# Substitutions in a minibinder against a GIY-YIG domain-containing protein

The target was a GIY-YIG domain-containing protein.

Target sequence: MSEQTSIWFLYVIRTAKQSLYTGITTDVQRRLRQHQNNKGAKHLKGHQDLKVVYQVKVGGRSLALKLEYRIKHLSKKDKEALIIQSPDLNNLLKLLDK

Starting binder sequence: EIFYFEVENDFELISFLPSENLPYYVNKLIDRGEVDAADILEFLFEIYEEMKKKGKKESKKLKKNIKILYKKYSKGDLSKEVSKIFKEYMKQ

All structures and effects on binding described here were computed, and none was measured in a laboratory.

## The start of helix 3 and helix 1

Trial 1 made the substitution D39I in binder helix 3. The aspartate had rested against target W8, T25 and T26, hydrogen-bonded to both threonines and the T26 backbone, and formed a salt bridge with target R30. The variant was predicted to perform far worse than the starting design, which remained the current lead. No reliable binding orientation emerged, probably because isoleucine can neither accept those hydrogen bonds nor pair with arginine.

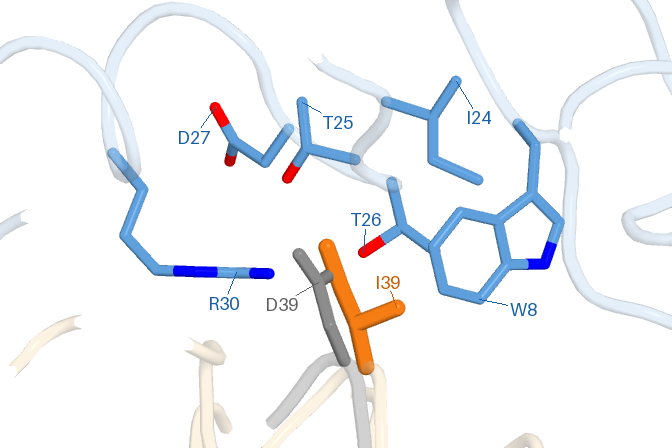
D39I overlaid on the earlier design's pose, with the old side chain in gray, the new one in orange, and target W8, I24, T25, T26, D27 and R30 in blue. Only one of the repeated predictions is pictured each time, with dashes for its possible hydrogen bonds; a bond that most other predictions lack is treated as absent in the text.

Trial 2 introduced A38P near the start of helix 3, where alanine only grazed target R30. In this binder, A38P boosted predicted binding, and it was carried forward. The proline packed against R30, the binder shifted on the target, and binder E42 lost its hydrogen bond to target S6. The ring likely offered more surface to the arginine while stiffening the first helical turn, where proline is generally well tolerated.

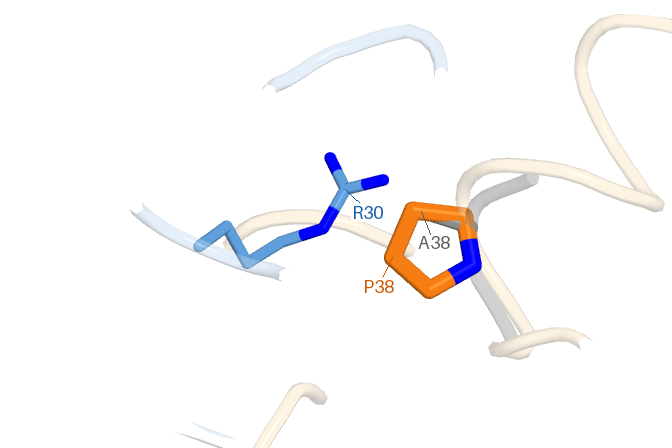
A38P beside target R30.

Trial 3 placed D10P in helix 1. Binder D10 had paired with target R61 in the starting design but had no stable partner in the current lead. With D10P in place, the binder was expected to bind better, and it became the current lead. Proline made no lasting contact either, but the backbone of binder E8 gained a hydrogen bond to target K72, and binder F11 settled against target W8 and I24. A more rigid backbone may have positioned these neighbors.

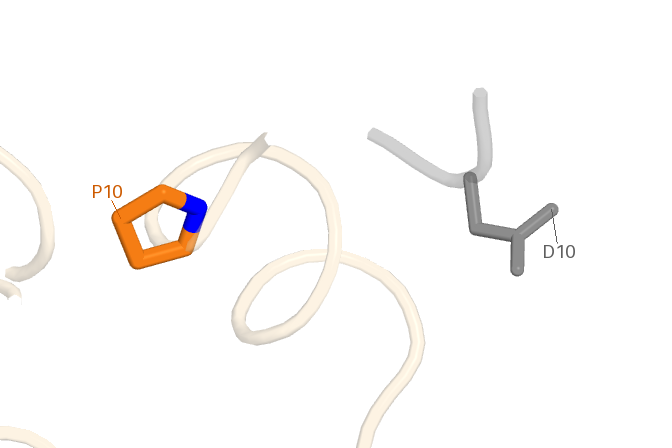
D10P, with the old binder overlaid on the new pose and no target residue near enough to be drawn.

## Helix 3 along target W8, T25 and T26

Trial 4 tested D39L, replacing the aspartate that lay against target W8 and T25 and made polar contacts with T25, T26 and R30. The change severely hurt predicted binding and was discarded. The binder could not be placed on the target with confidence. Leucine is close to aspartate in shape, which suggests that filling the space was insufficient without the carboxylate.

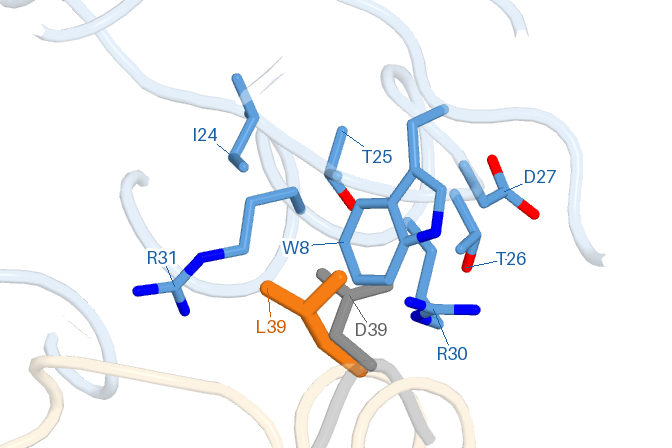
D39L overlaid on the earlier design's pose, among target residues including W8, T25, T26 and R30.

In trial 5, D39E lengthened the acidic side chain facing target T25, T26 and R30 by one methylene group. Against the target, this variant was predicted to perform far worse than the current lead, and D39 was retained. The modelled complex had no dependable arrangement. Since the charge was preserved, the site apparently also required the carboxylate at a particular distance from the backbone.

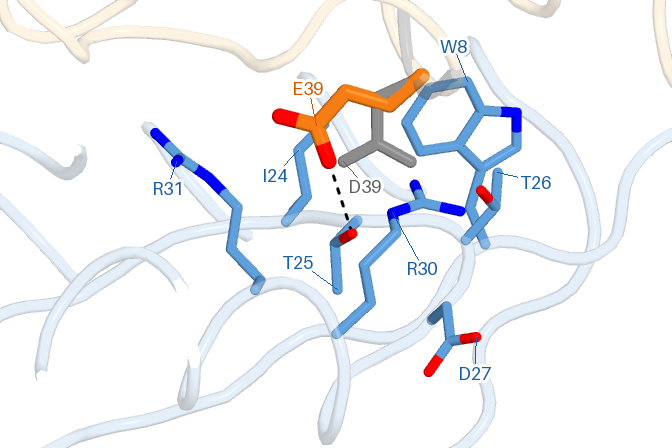
D39E with target W8, I24 through D27, R30 and R31.

Trial 6 shortened an acidic residue farther along helix 3 through E46D. Glutamate had hydrogen-bonded to target S6, its backbone and W8, and had both packed and formed a salt bridge with target R61. The substitution improved computed binding and joined the current lead. D46 kept only the packing against R61 in this model, while binder I47 gained contact with the same arginine. The shorter side chain may have let the helix settle more favorably, although the contacts, with several polar interactions lost, did not readily explain the gain.

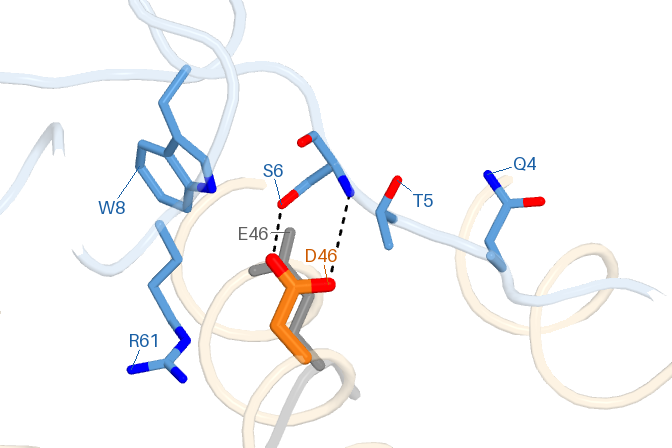
E46D with target Q4, T5, S6, W8 and R61.

Trial 7 examined D39H, at the position still bonded to target T25, T26 and R30. With histidine in place, the binder was expected to bind far worse, and the substitution was dropped. Its position on the target was left uncertain. Histidine can form hydrogen bonds, but its larger, mostly neutral ring presumably could not reproduce those of a compact anion.

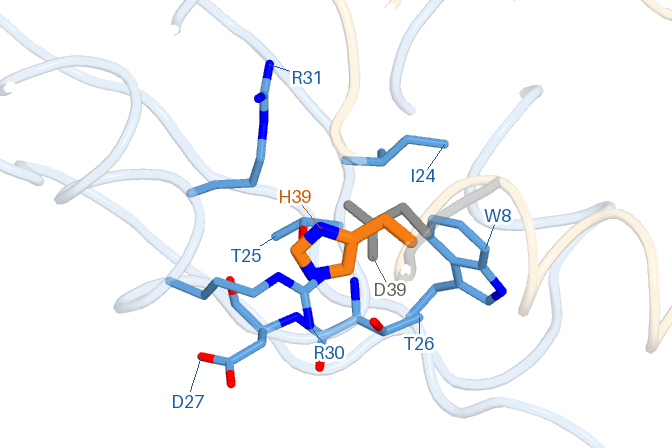
D39H overlaid on the earlier design's pose, near target residues including W8, T25, T26 and R30.

## The ends of helix 3 and the binder loops

Trial 8 combined N9D+E50K. Binder N9, in a loop, lightly brushed target E68, Y69, K72 and H73, whereas E50 in helix 3 formed a salt bridge with target R61. The pair greatly hurt modelled binding and was not kept. D9 had no stable contact, and K50 put a positive charge near R61. The binder moved, losing the bond from its E8 to target K72 and the packing of its F11 and F43 against target W8. Charge repulsion was a plausible cause, but its effect could not be separated from that of N9D.

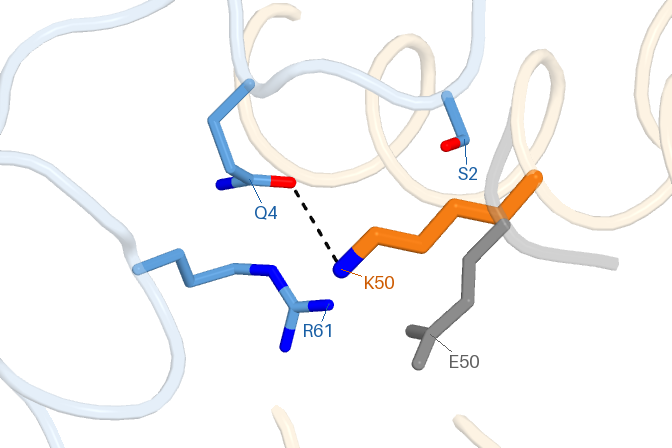
E50K with target S2, Q4 and R61.

Trial 9 made P38Q, replacing the proline that rested on target R30. The variant was predicted to perform far worse than the current lead, so proline stayed. Glutamine still packed against R30, and the backbone of binder R32 gained a hydrogen bond to target K45. However, binder D77 lost its salt bridge to target K39, and binder L78 lost contact with R30. Together with A38P, this suggested that proline's compact rigidity mattered beyond simply reaching the arginine.

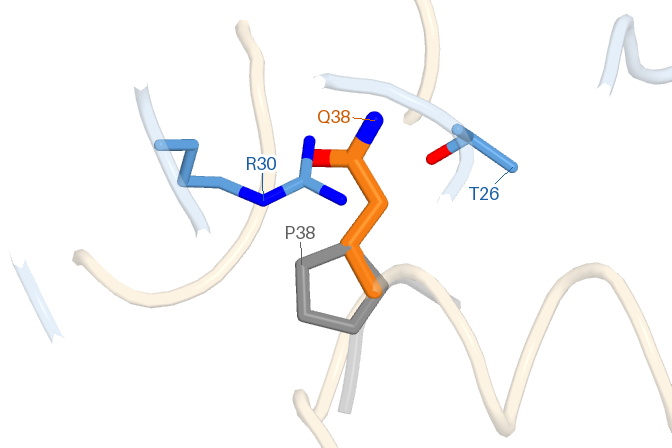
P38Q with target T26 and R30.

Trial 10 introduced D36S in the loop before helix 3. The aspartate formed a salt bridge with target R30, lay against R31 and Q34, and hydrogen-bonded to Q34. In this binder, D36S sharply reduced predicted binding and was set aside. No well-defined complex was obtained. Serine is shorter and uncharged, so it probably could not engage R30 and Q34 together.

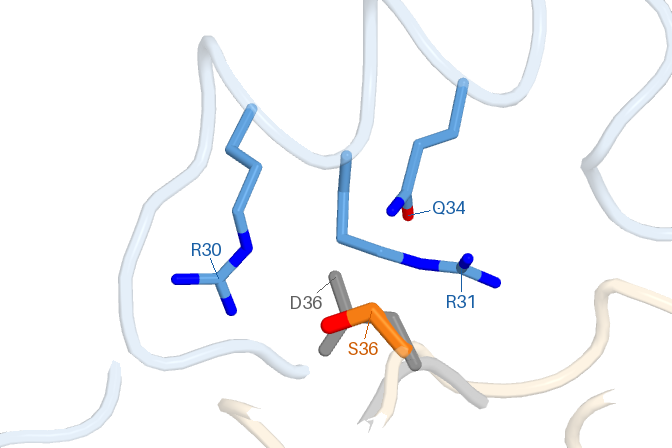
D36S overlaid on the earlier design's pose, with target R30, R31 and Q34.

Trial 11 tested E8M at the loop residue whose backbone bonded to target K72. With E8M in place, the binder was expected to bind worse, and glutamate was retained. Methionine found no consistent partner, although binder N9 gained a hydrogen bond to target E68 and binder F11 reached target L65. Because the lost bond involved the backbone, the side chain may have acted through loop shape or general attraction to the lysine.

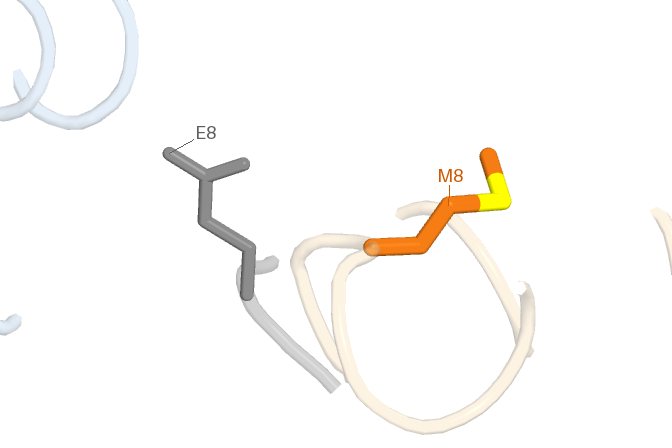
E8M, with the old binder overlaid on the new pose and no target residue within drawing range.

Trial 12 changed the neighboring residue through N9L, where asparagine had only marginal contact with target E68, Y69, K72 and H73. The change hurt predicted binding and was not adopted. Leucine made no persistent contact, binder E8 lost its bond to K72, and binder F11 left target W8 and I24. As N9D+E50K had caused overlapping losses, asparagine may have supported the loop conformation that presented E8 and F11.

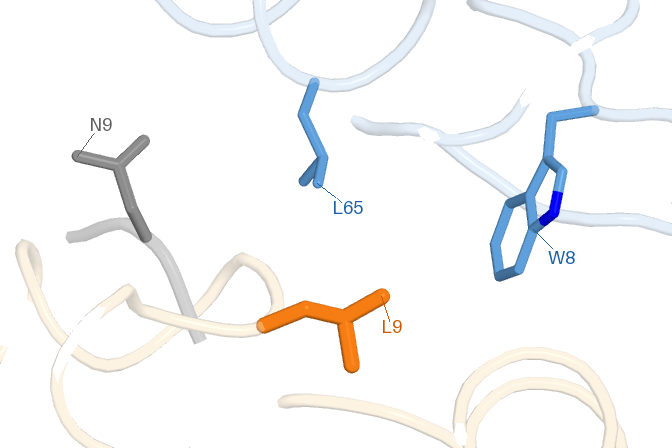
N9L with target W8 and L65, the old binder overlaid on the new pose.

## Contacts with target R61, Q4 and K39

Trial 13 combined I47W+Y89R. Binder I47 in helix 3 lay against target R61, while Y89 in helix 5 packed against target Q4 and hydrogen-bonded to its backbone. The variant was predicted to outperform the current lead and replaced it. Both new residues preserved those contacts, and binder D46 gained packing against target S6 and a hydrogen bond to target W8. Tryptophan may have offered R61 a broad aromatic face, and arginine is well suited to bonding with a backbone carbonyl, but neither substitution was tested alone.

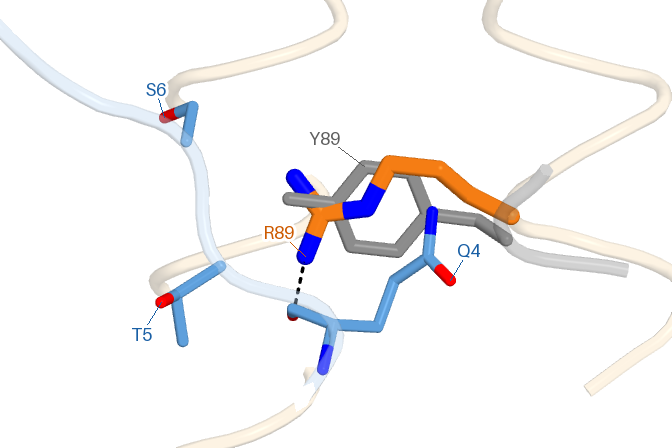
Y89R with target Q4, T5 and S6.

Trial 14 made D77E in a binder loop, where aspartate formed a salt bridge with target K39. The substitution did not appreciably alter predicted binding, and the current lead stood. Glutamate kept the bridge and added packing against K39, while binder K53 paired with target E3. These flexible charged side chains may have gained little net energy from the extra contacts.

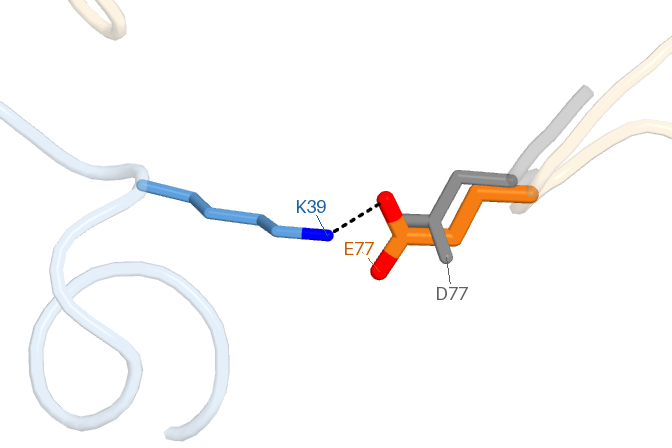
D77E beside target K39.

Trial 15 reversed a charge in helix 5 through E88K, at a residue that scarcely reached target Q4. With E88K in place, the binder was expected to bind about as well as before, and the substitution was not carried forward. K88 formed a hydrogen bond to Q4 through its backbone, suggesting that side-chain charge mattered little here.

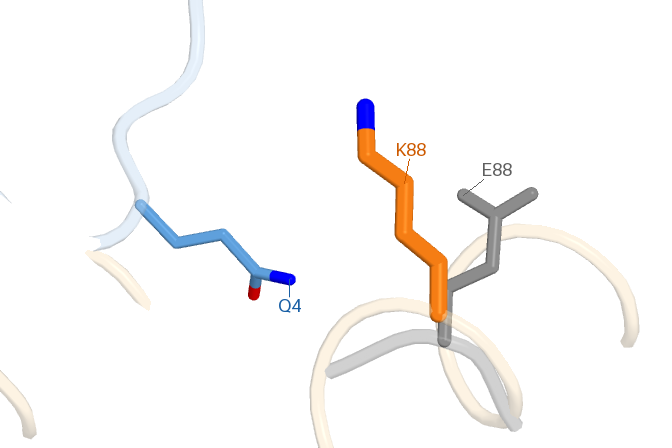
E88K beside target Q4.

## The middle of helix 3 and helix 5

Trial 16 combined V7G+E42V. Binder V7, in a loop, had no stable target contact in the current lead, and E42 in helix 3 rested against target S6 and T26. The pair hurt computed binding and was discarded. G7 remained unengaged, and V42 packed against target W8 and T26. Binder D46 lost its packing against S6, and binder R89 its bond to the target Q4 backbone. Glycine may have loosened the loop, or β-branched valine may have suited the helix poorly; the trial did not distinguish these possibilities.

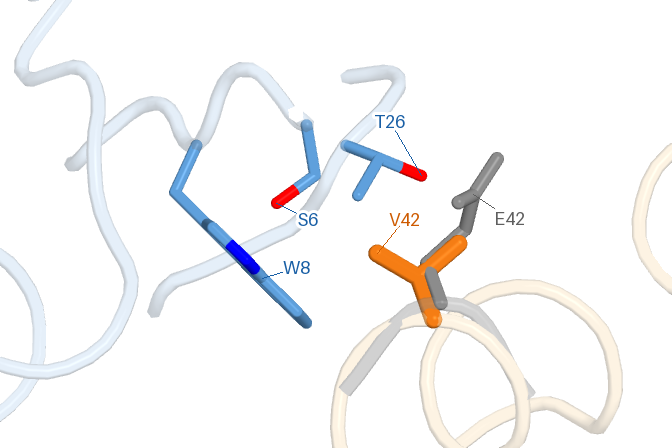
E42V with target S6, W8 and T26.

Trial 17 introduced F43L in helix 3, where phenylalanine contacted target W8, R61 and L65. The variant was predicted to perform worse than the current lead, and F43 was kept. Leucine retained W8 and R61 but not L65. Binder D46 also lost its bond to W8 and its packing against R61, and binder D36 no longer rested on target R31. The larger aromatic ring probably spanned this patch better and steadied the surrounding contacts.

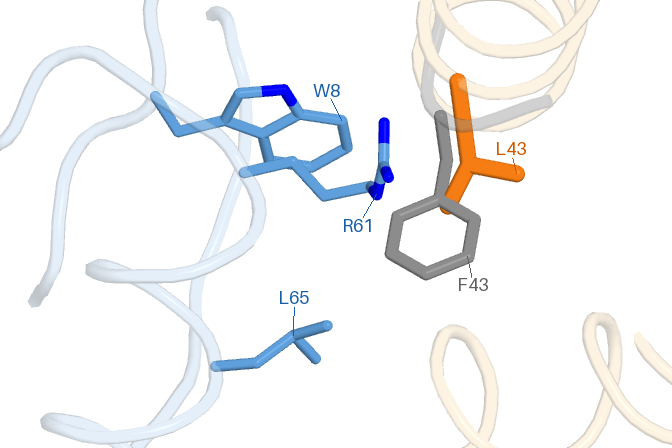
F43L with target W8, R61 and L65.

Trial 18 tested R89Q, replacing the helix 5 arginine that lay against target Q4 and bonded to its backbone. In this binder, R89Q reduced predicted binding and was not retained. Glutamine only grazed Q4. Both tyrosine and arginine had made the backbone bond, so glutamine likely lacked the necessary reach.

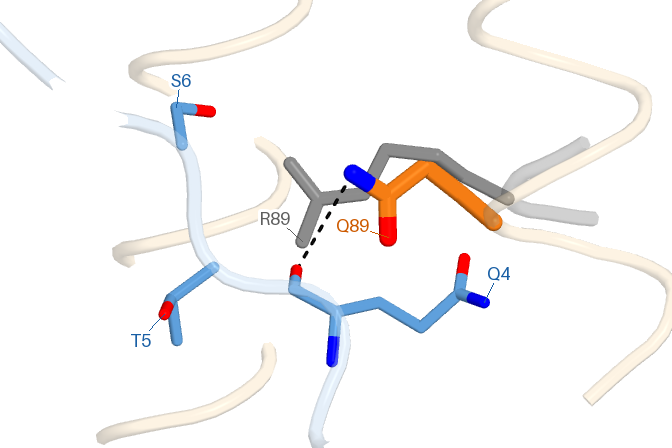
R89Q with target Q4, T5 and S6.

## The interface as a whole

The best design overall carried D10P+A38P+E46D+I47W+Y89R. It was predicted to bind far better than the starting design, through a confidently modelled interface.

Final binder sequence: EIFYFEVENPFELISFLPSENLPYYVNKLIDRGEVDAPDILEFLFDWYEEMKKKGKKESKKLKKNIKILYKKYSKGDLSKEVSKIFKERMKQ

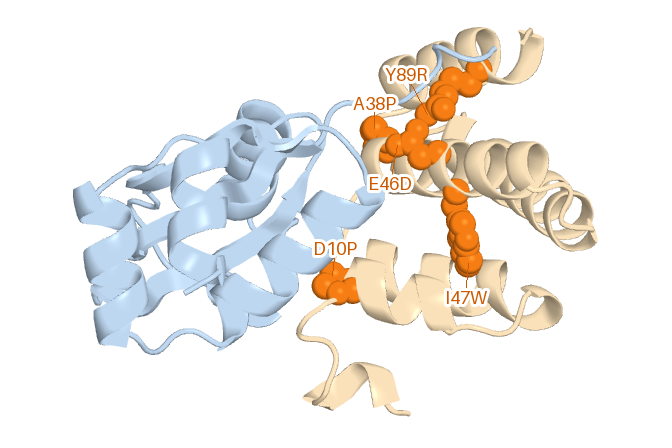
The whole final complex, with the target in pale blue, the binder in pale orange and the side chains that differ from the start as orange spheres.

Above all, the predictions favored two binder aspartates around target R30. D39 also engaged target T25 and T26 and tolerated none of the hydrophobic, aromatic or longer acidic replacements tried. D36 linked R30 with target Q34, a role serine could not fill. Between them, proline at binder position 38 was preferred to alanine or glutamine.

Around target W8, R61 and L65, the predictions favored an aromatic residue at binder position 43 and a short acid at 46. Binder W47 and E50 also faced R61, although both positions were tested only in paired substitutions. Binder position 89 appeared to need a long hydrogen-bond donor that could reach the target Q4 backbone. Binder E8, N9 and P10 seemed to act indirectly, presenting their stretch of backbone to target K72 and binder F11 to target W8 and I24.

Binder positions 77 and 88 accepted the substitutions tried with little predicted effect. The models argued against replacing D36 or D39, shrinking F43, putting hydrophobic residues at binder positions 8 or 9 and, less certainly, bringing a positive charge close to target R61.